# Shaping a minibinder for a MoaD/ThiS family protein

Our target is a MoaD/ThiS family protein from Desulfarculaceae, possibly a single domain of it: MRVELSQAFEKAAGVPCLDISLPGPVSLRELLELLARERAFFAKYLSYQDDALLGAHLSVFCAGRLLKLDDAVDDGDTVKLFLPVTGG

We begin with this 88-residue minibinder: SREMRYISRINLIAQRLPDEYTAMPLAVLNAVESGDEKKMRNAGKKNLKKARGALKRFLKKFSKDPKSAPTAQALREFIAVTEEIASQ

Predicted complex (target, then binder):
Amino acid sequence: MRVELSQAFEKAAGVPCLDISLPGPVSLRELLELLARERAFFAKYLSYQDDALLGAHLSVFCAGRLLKLDDAVDDGDTVKLFLPVTGG
Amino acid sequence: SREMRYISRINLIAQRLPDEYTAMPLAVLNAVESGDEKKMRNAGKKNLKKARGALKRFLKKFSKDPKSAPTAQALREFIAVTEEIASQ
């Protein structure tokens, strides 16, 4: 699957996108854990345990929908990450 | 920057919208991130029309339901920011 990063995210993470191989569907929560293993930058998002708290700091769109933590993504998906608030 | 403030406002509004309405803020977010003023104005005008139509249909169907108020407010806020962008 592909993770596209918004401009602000790209500057903070140092890359425009990440490709991750998934053996099957995972939740957005699990995807964030995988991203944190790839890049320590994403580890901060693991502390946001509910959708309202996460949504204040990270927006994840897939197929025009805003994903919640328990929503699934699979290996064929592309997601785009936005920072709703700078500096977080 | 003005663009970053638009991005922040639109992402926070999108968090409050049902999934059926989130393609509109995503389209505007992508245009704002492009930095292209013509793309921003065009996405603003297109999605302003869509959002006004969506609010009208939503209120026609749900205006008597007290649970409709948060969605209606989020759509109004999206219309306001999108109108600013369309008039750039």

Let's look at the site. The target's strands present Ser59, Phe61, Lys80 and Phe82, bordered by loops carrying Gly64, Arg65, Leu66 and Pro84, and by helices carrying Gln7 and Gly55. The binder lays its first two helices across this surface.

Every structure here is computed, and every outcome is calculated from those structures rather than measured. Each variant is built on, and compared with, the best design so far, which we'll call the working design.

## 1. Asn11→Phe

Asn11→Phe, in the binder's first helix, is predicted to be strongly deleterious. Asparagine hydrogen-bonds to the target's Ser59 and rests against Phe82 and Pro84. With phenylalanine, no reliable binding arrangement emerges, perhaps because the ring is bulkier and cannot supply that bond.

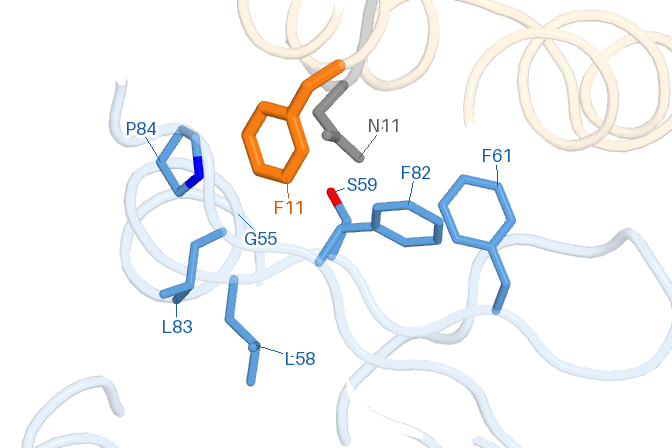
Asn11→Phe, with the old side chain gray, the new one orange, and target residues including Ser59, Phe82 and Pro84 blue. Here and below, any dashes link polar atoms that lie close in one sampled model; the description keeps to bonds found in a majority of the models.

## 2. Gln15→Ile

With Gln15→Ile, one turn along, the modelled interface deteriorates sharply. Glutamine touches the target's Gly55 and Leu66 and hydrogen-bonds to Ser59. Isoleucine leaves the binder's placement uncertain, suggesting that this spot needs a polar group.

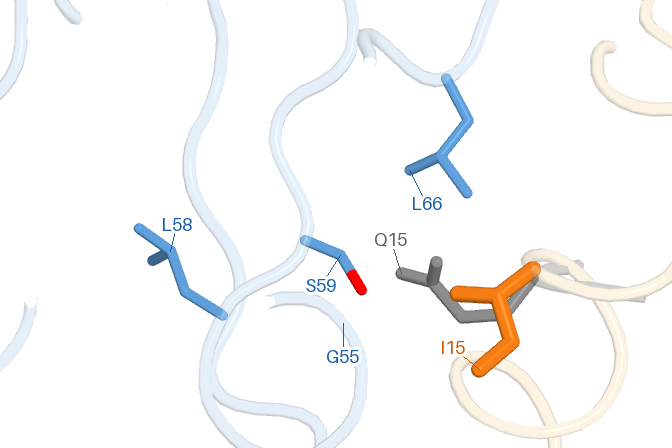
Gln15→Ile beside target Gly55, Ser59 and Leu66.

## 3. Glu33→Ser

In the second helix, Glu33→Ser is far inferior by the score. Glutamate forms a salt bridge with the target's Lys80, hydrogen-bonds with Gln7, and meets Ser6 and Phe82. Serine is short and uncharged, which may explain why no convincing complex forms.

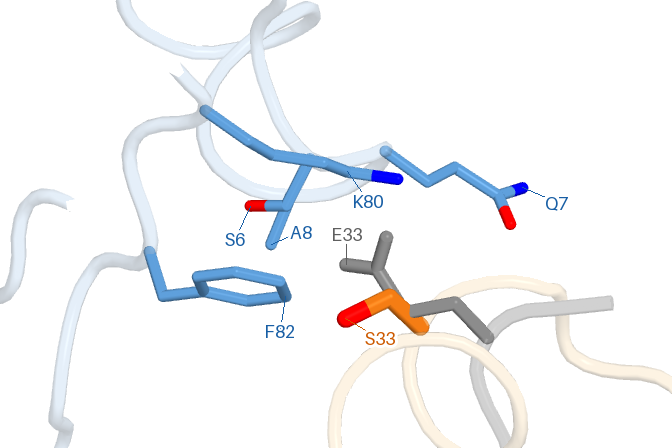
Glu33→Ser near target Gln7, Lys80 and Phe82.

## 4. Thr22→His

Thr22→His is predicted to be deleterious. Threonine, on the second helix, hydrogen-bonds to the backbone of the target's Gly64; histidine bonds to the Leu66 backbone instead and leans on Arg65 and Leu66. The binder also loses backbone hydrogen bonds from Ala23 to target Gly64 and from Glu33 to target Gln7, so the ring may be displacing the helix.

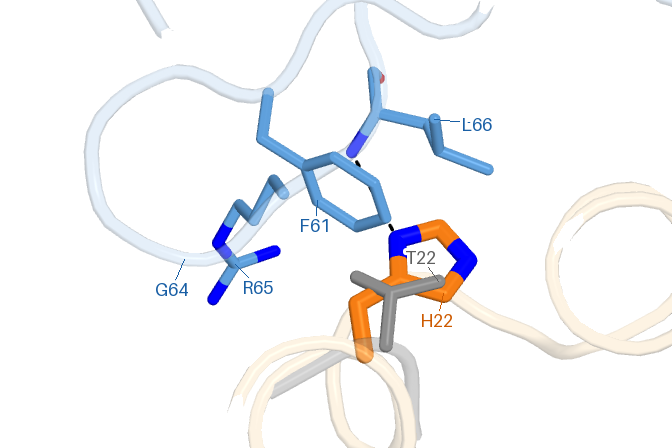
Thr22→His alongside target Gly64, Arg65 and Leu66.

## 5. Ser8→Met + Asn11→Phe

Together, Ser8→Met + Asn11→Phe are predicted to be severely damaging. The original first-helix residues hydrogen-bond to the target's Pro84 backbone and Ser59, respectively, and the variant cannot be placed reliably. Phenylalanine alone already has that effect, so we learn little about methionine.

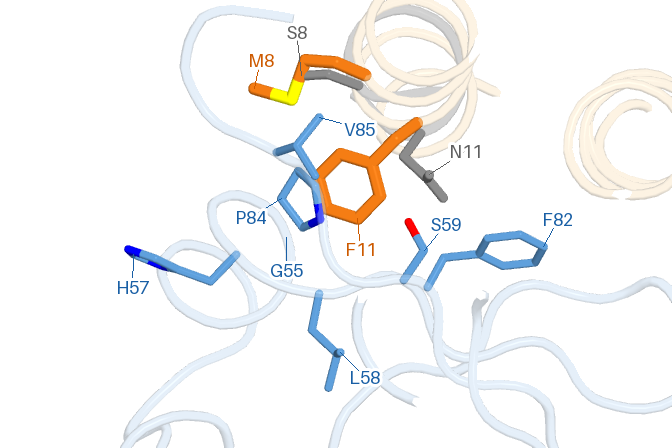
Ser8→Met + Asn11→Phe facing target Ser59, Phe82 and Pro84.

## 6. Asn11→Tyr + Leu26→Lys

Asn11→Tyr + Leu26→Lys is also far inferior by the score, with no dependable binding mode. Tyrosine puts a large ring where asparagine bonds to the target's Ser59, while lysine brings charge where leucine covers the target's Phe61 and Phe82. Either could be responsible.

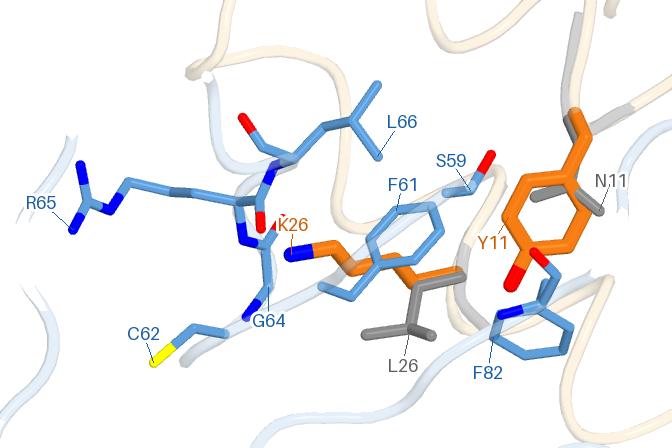
Asn11→Tyr + Leu26→Lys, laid onto the earlier design's pose, near target Ser59, Phe61 and Phe82.

## 7. Asp19→Trp

Under Asp19→Trp, the modelled interface deteriorates greatly. This second-helix aspartate forms a salt bridge with the target's Arg65; with tryptophan, the complex becomes uncertain. Lost charge and added bulk are both plausible causes.

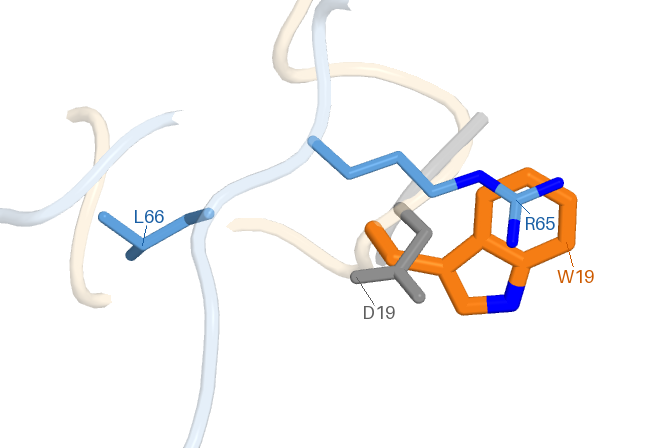
Asp19→Trp next to target Arg65 and Leu66.

## 8. Ser8→Ile + Ala14→Phe

Ser8→Ile + Ala14→Phe is predicted to be highly deleterious, and the binder finds no trustworthy position. Isoleucine removes the hydroxyl at the target's Pro84 backbone. Ala14, also on the first helix, only grazes the target's Phe61 and Leu66, yet there may be no room for a ring. We cannot separate these effects.

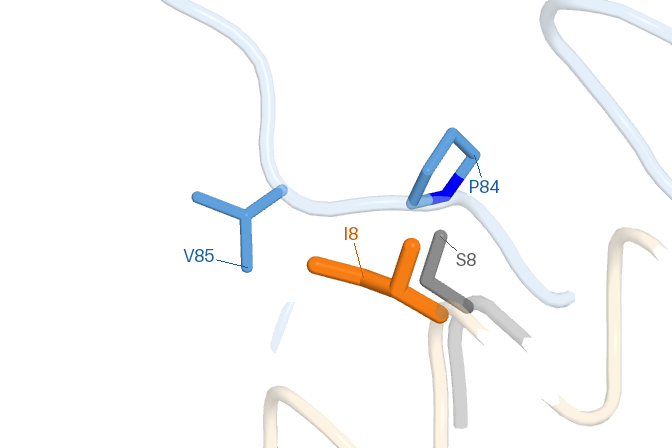
Ser8→Ile beside target Pro84 and Val85.

## 9. Leu26→Arg + Leu29→Trp

By the score, Leu26→Arg + Leu29→Trp is greatly inferior. Both second-helix leucines lie against the target's Phe61 and Phe82, whereas the variant has no credible placement. This aromatic patch may prefer moderately sized nonpolar partners, though neither substitution is tested alone.

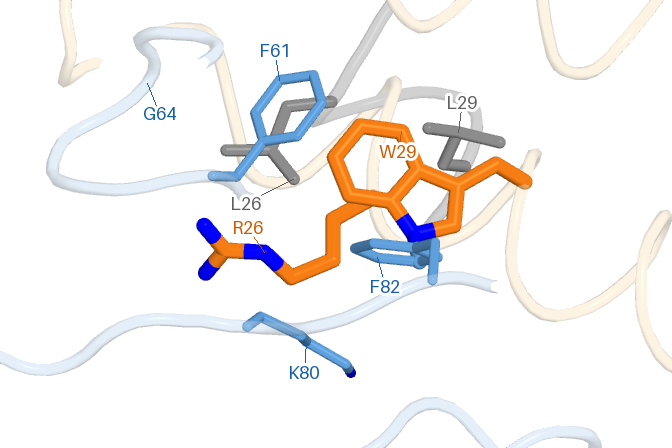
Leu26→Arg + Leu29→Trp over target Phe61 and Phe82.

## 10. Gln15→His

Gln15→His is predicted to be beneficial, and it enters the working design. Histidine keeps glutamine's hydrogen bond to the target's Ser59 and its contacts with Gly55 and Leu66. It adds packing against Ser59 and a hydrogen bond to the Gly55 backbone. A flat, polar ring apparently fits more snugly while still offering bonding partners.

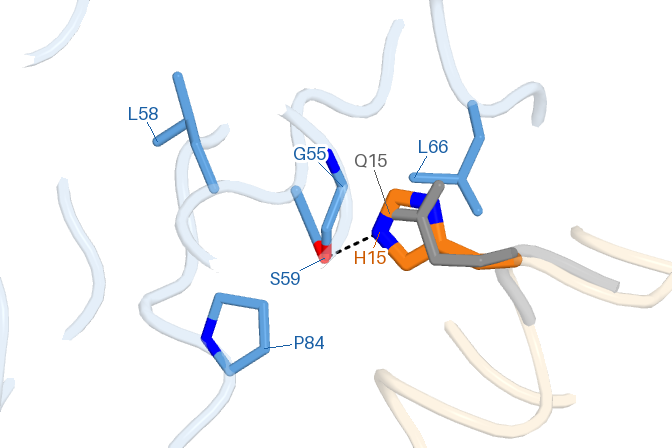
Gln15→His among target Gly55, Ser59 and Leu66.

## 11. His15→Val

With His15→Val, the modelled interface deteriorates drastically. Histidine's bonds to the target's Gly55 and Ser59 give way to an unreliable arrangement. Valine, like isoleucine, is nonpolar and branched near the backbone, and either property could be the problem.

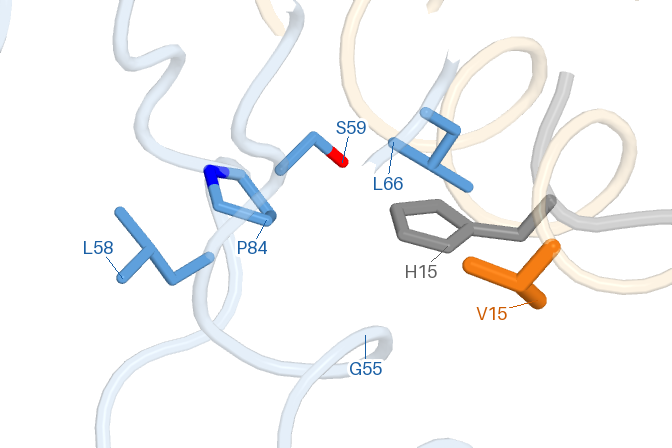
His15→Val near target Gly55, Ser59 and Leu66.

## 12. Thr22→Leu

Thr22→Leu is predicted to be very damaging. Leucine reaches the target's Arg65 and Leu66, but the hydrogen bonds to Gly64, from the binder's Thr22 and Ala23, disappear. Unlike histidine, it makes no replacement bond, which may explain the heavier penalty.

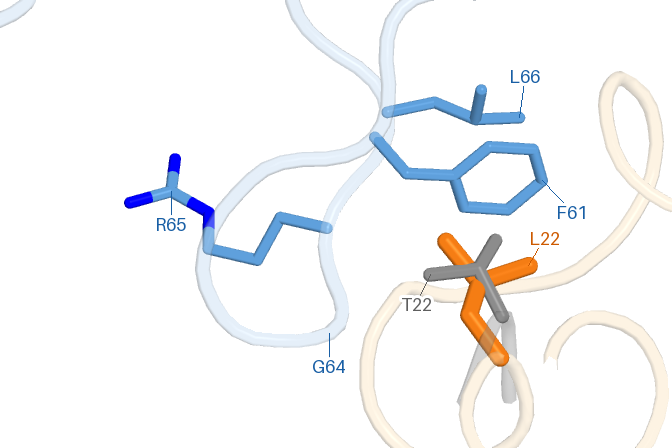
Thr22→Leu against target Gly64, Arg65 and Leu66.

## 13. Thr22→Asp + Glu33→Asp

Thr22→Asp + Glu33→Asp is superior by the score, and we carry both forward. Asp22 trades the bond to the target's Gly64 for one to the Leu66 backbone and nestles against Arg65, whose positive charge may suit it. Asp33 keeps the Lys80 salt bridge and the bond to the Gln7 backbone, but loses its own backbone bond and its contact with the target's Phe82.

The first helix's contacts change too. The binder's Met4 gains target Pro84, Ile7 takes over Phe82 and Pro84 from Asn11, and His15 loses its bond to Ser59. Neither substitution can claim the gain alone.

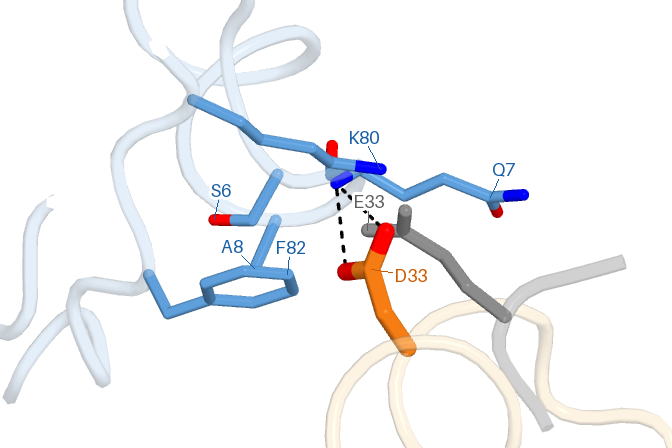
Glu33→Asp beside target Ser6, Gln7, Lys80 and Phe82.

## 14. Leu29→Val + Asn30→Asp

Leu29→Val + Asn30→Asp is predicted to be strongly deleterious, leaving the binding mode unresolved. Valine may fall short of the target's Phe61 and Phe82, which leucine reaches. Asn30 touches Phe82 and hydrogen-bonds to the target's Lys80, so aspartate looks chemically reasonable, but this pairing hides its individual effect.

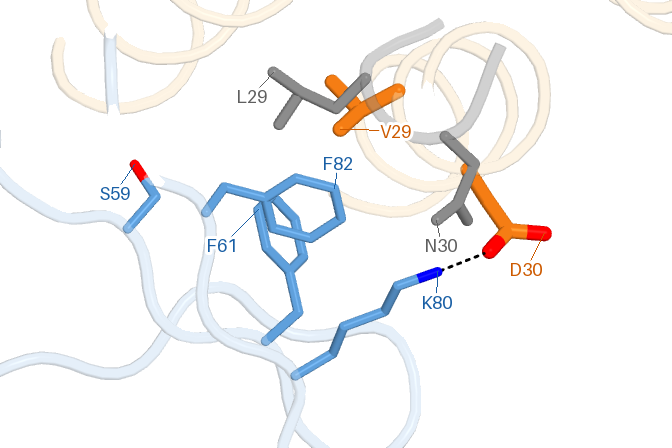
Leu29→Val + Asn30→Asp facing target Phe61, Lys80 and Phe82.

## 15. Asp22→Leu

After Asp22→Leu, the modelled interface deteriorates steeply. Leucine still meets the target's Arg65 and Leu66 but cannot hydrogen-bond to their loop. The binder's Leu12, Leu26 and Asn30 also lose links to target Gly55, Gly64 and Phe82, respectively. Again, packing alone seems insufficient here.

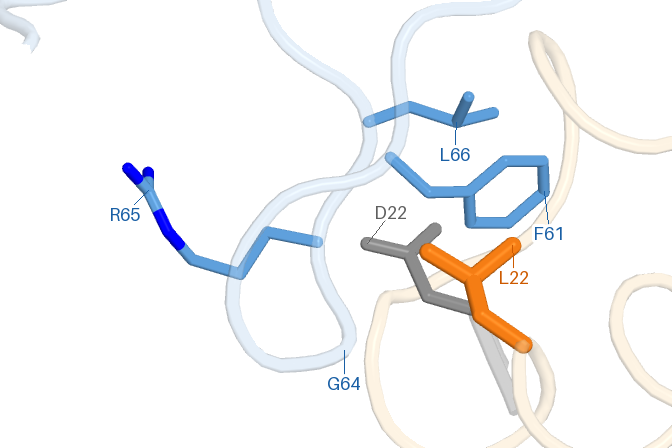
Asp22→Leu alongside target Gly64, Arg65 and Leu66.

## 16. Ile7→Tyr + Asp33→Glu

Ile7→Tyr + Asp33→Glu proves far inferior by the score. Tyrosine retains the target's Phe82 but gives up Pro84, while glutamate keeps aspartate's partners. The binder's Met4 and Ser8 stop packing against Pro84, although Asn11 regains it, and hydrogen bonds appear to the target's Val85 and Ser59. These mixed changes don't clearly explain so large a loss.

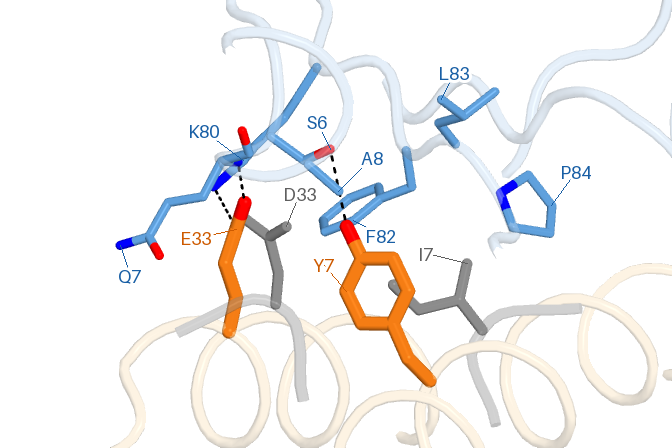
Ile7→Tyr + Asp33→Glu near target Gln7, Lys80, Phe82 and Pro84.

## 17. Leu12→Asn + Phe62→His

Leu12→Asn + Phe62→His is predicted to be advantageous, and both join the working design. Position 12, in the first helix, keeps its backbone-to-backbone hydrogen bond with the target's Gly55. Position 62, in the third, has no lasting target contact before or after. Both become more polar, but their contacts don't explain the gain.

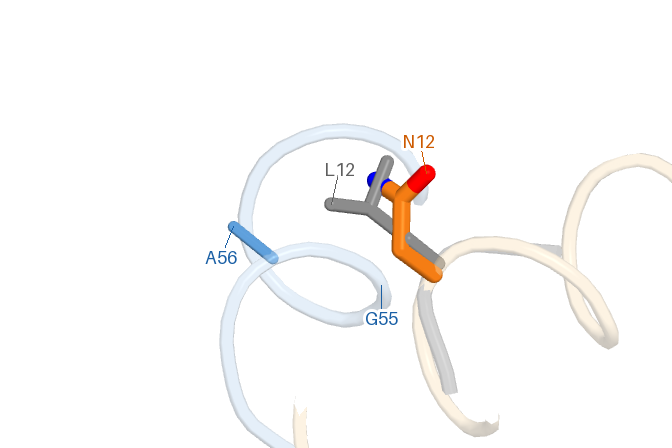
Leu12→Asn beside target Gly55 and Ala56.

## What the target asks of a binder

The best design, far superior to the start by the score, carries Leu12→Asn + Gln15→His + Thr22→Asp + Glu33→Asp + Phe62→His. Its interface is confidently predicted, and here is its sequence: SREMRYISRINNIAHRLPDEYDAMPLAVLNAVDSGDEKKMRNAGKKNLKKARGALKRFLKKHSKDPKSAPTAQALREFIAVTEEIASQ

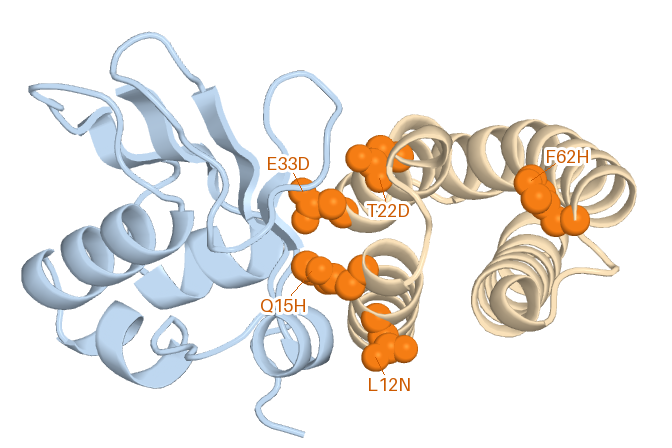
The whole final complex, with the target pale blue, the binder pale orange, and side chains that differ from the start as orange spheres.

So what do the predictions favor? First, medium-sized hydrophobic side chains: the binder's Leu26 and Leu29 over the target's Phe61 and Phe82, and its Met4 and Ile7 against Pro84.

Second, they favor polar partners around that patch. The binder's Asn11 bonds to the target's Ser59 and nearby backbone, His15 now bonds to the Leu58 backbone, and Asp22 to the Leu66 backbone. Acids face the target's lysines, with Asp19 now pairing with Lys68 and Asp33 with Lys80, which also hydrogen-bonds to the binder's Asn30.

Finally, they disfavor large rings at binder positions 11 and 19, branched hydrophobic residues at 15, leucine or, less severely, histidine at 22, and serine at 33. Evidence against positive charge at 26, resizing 29, or enlarging 7, 8 and 14 is less direct, since it comes only from paired substitutions.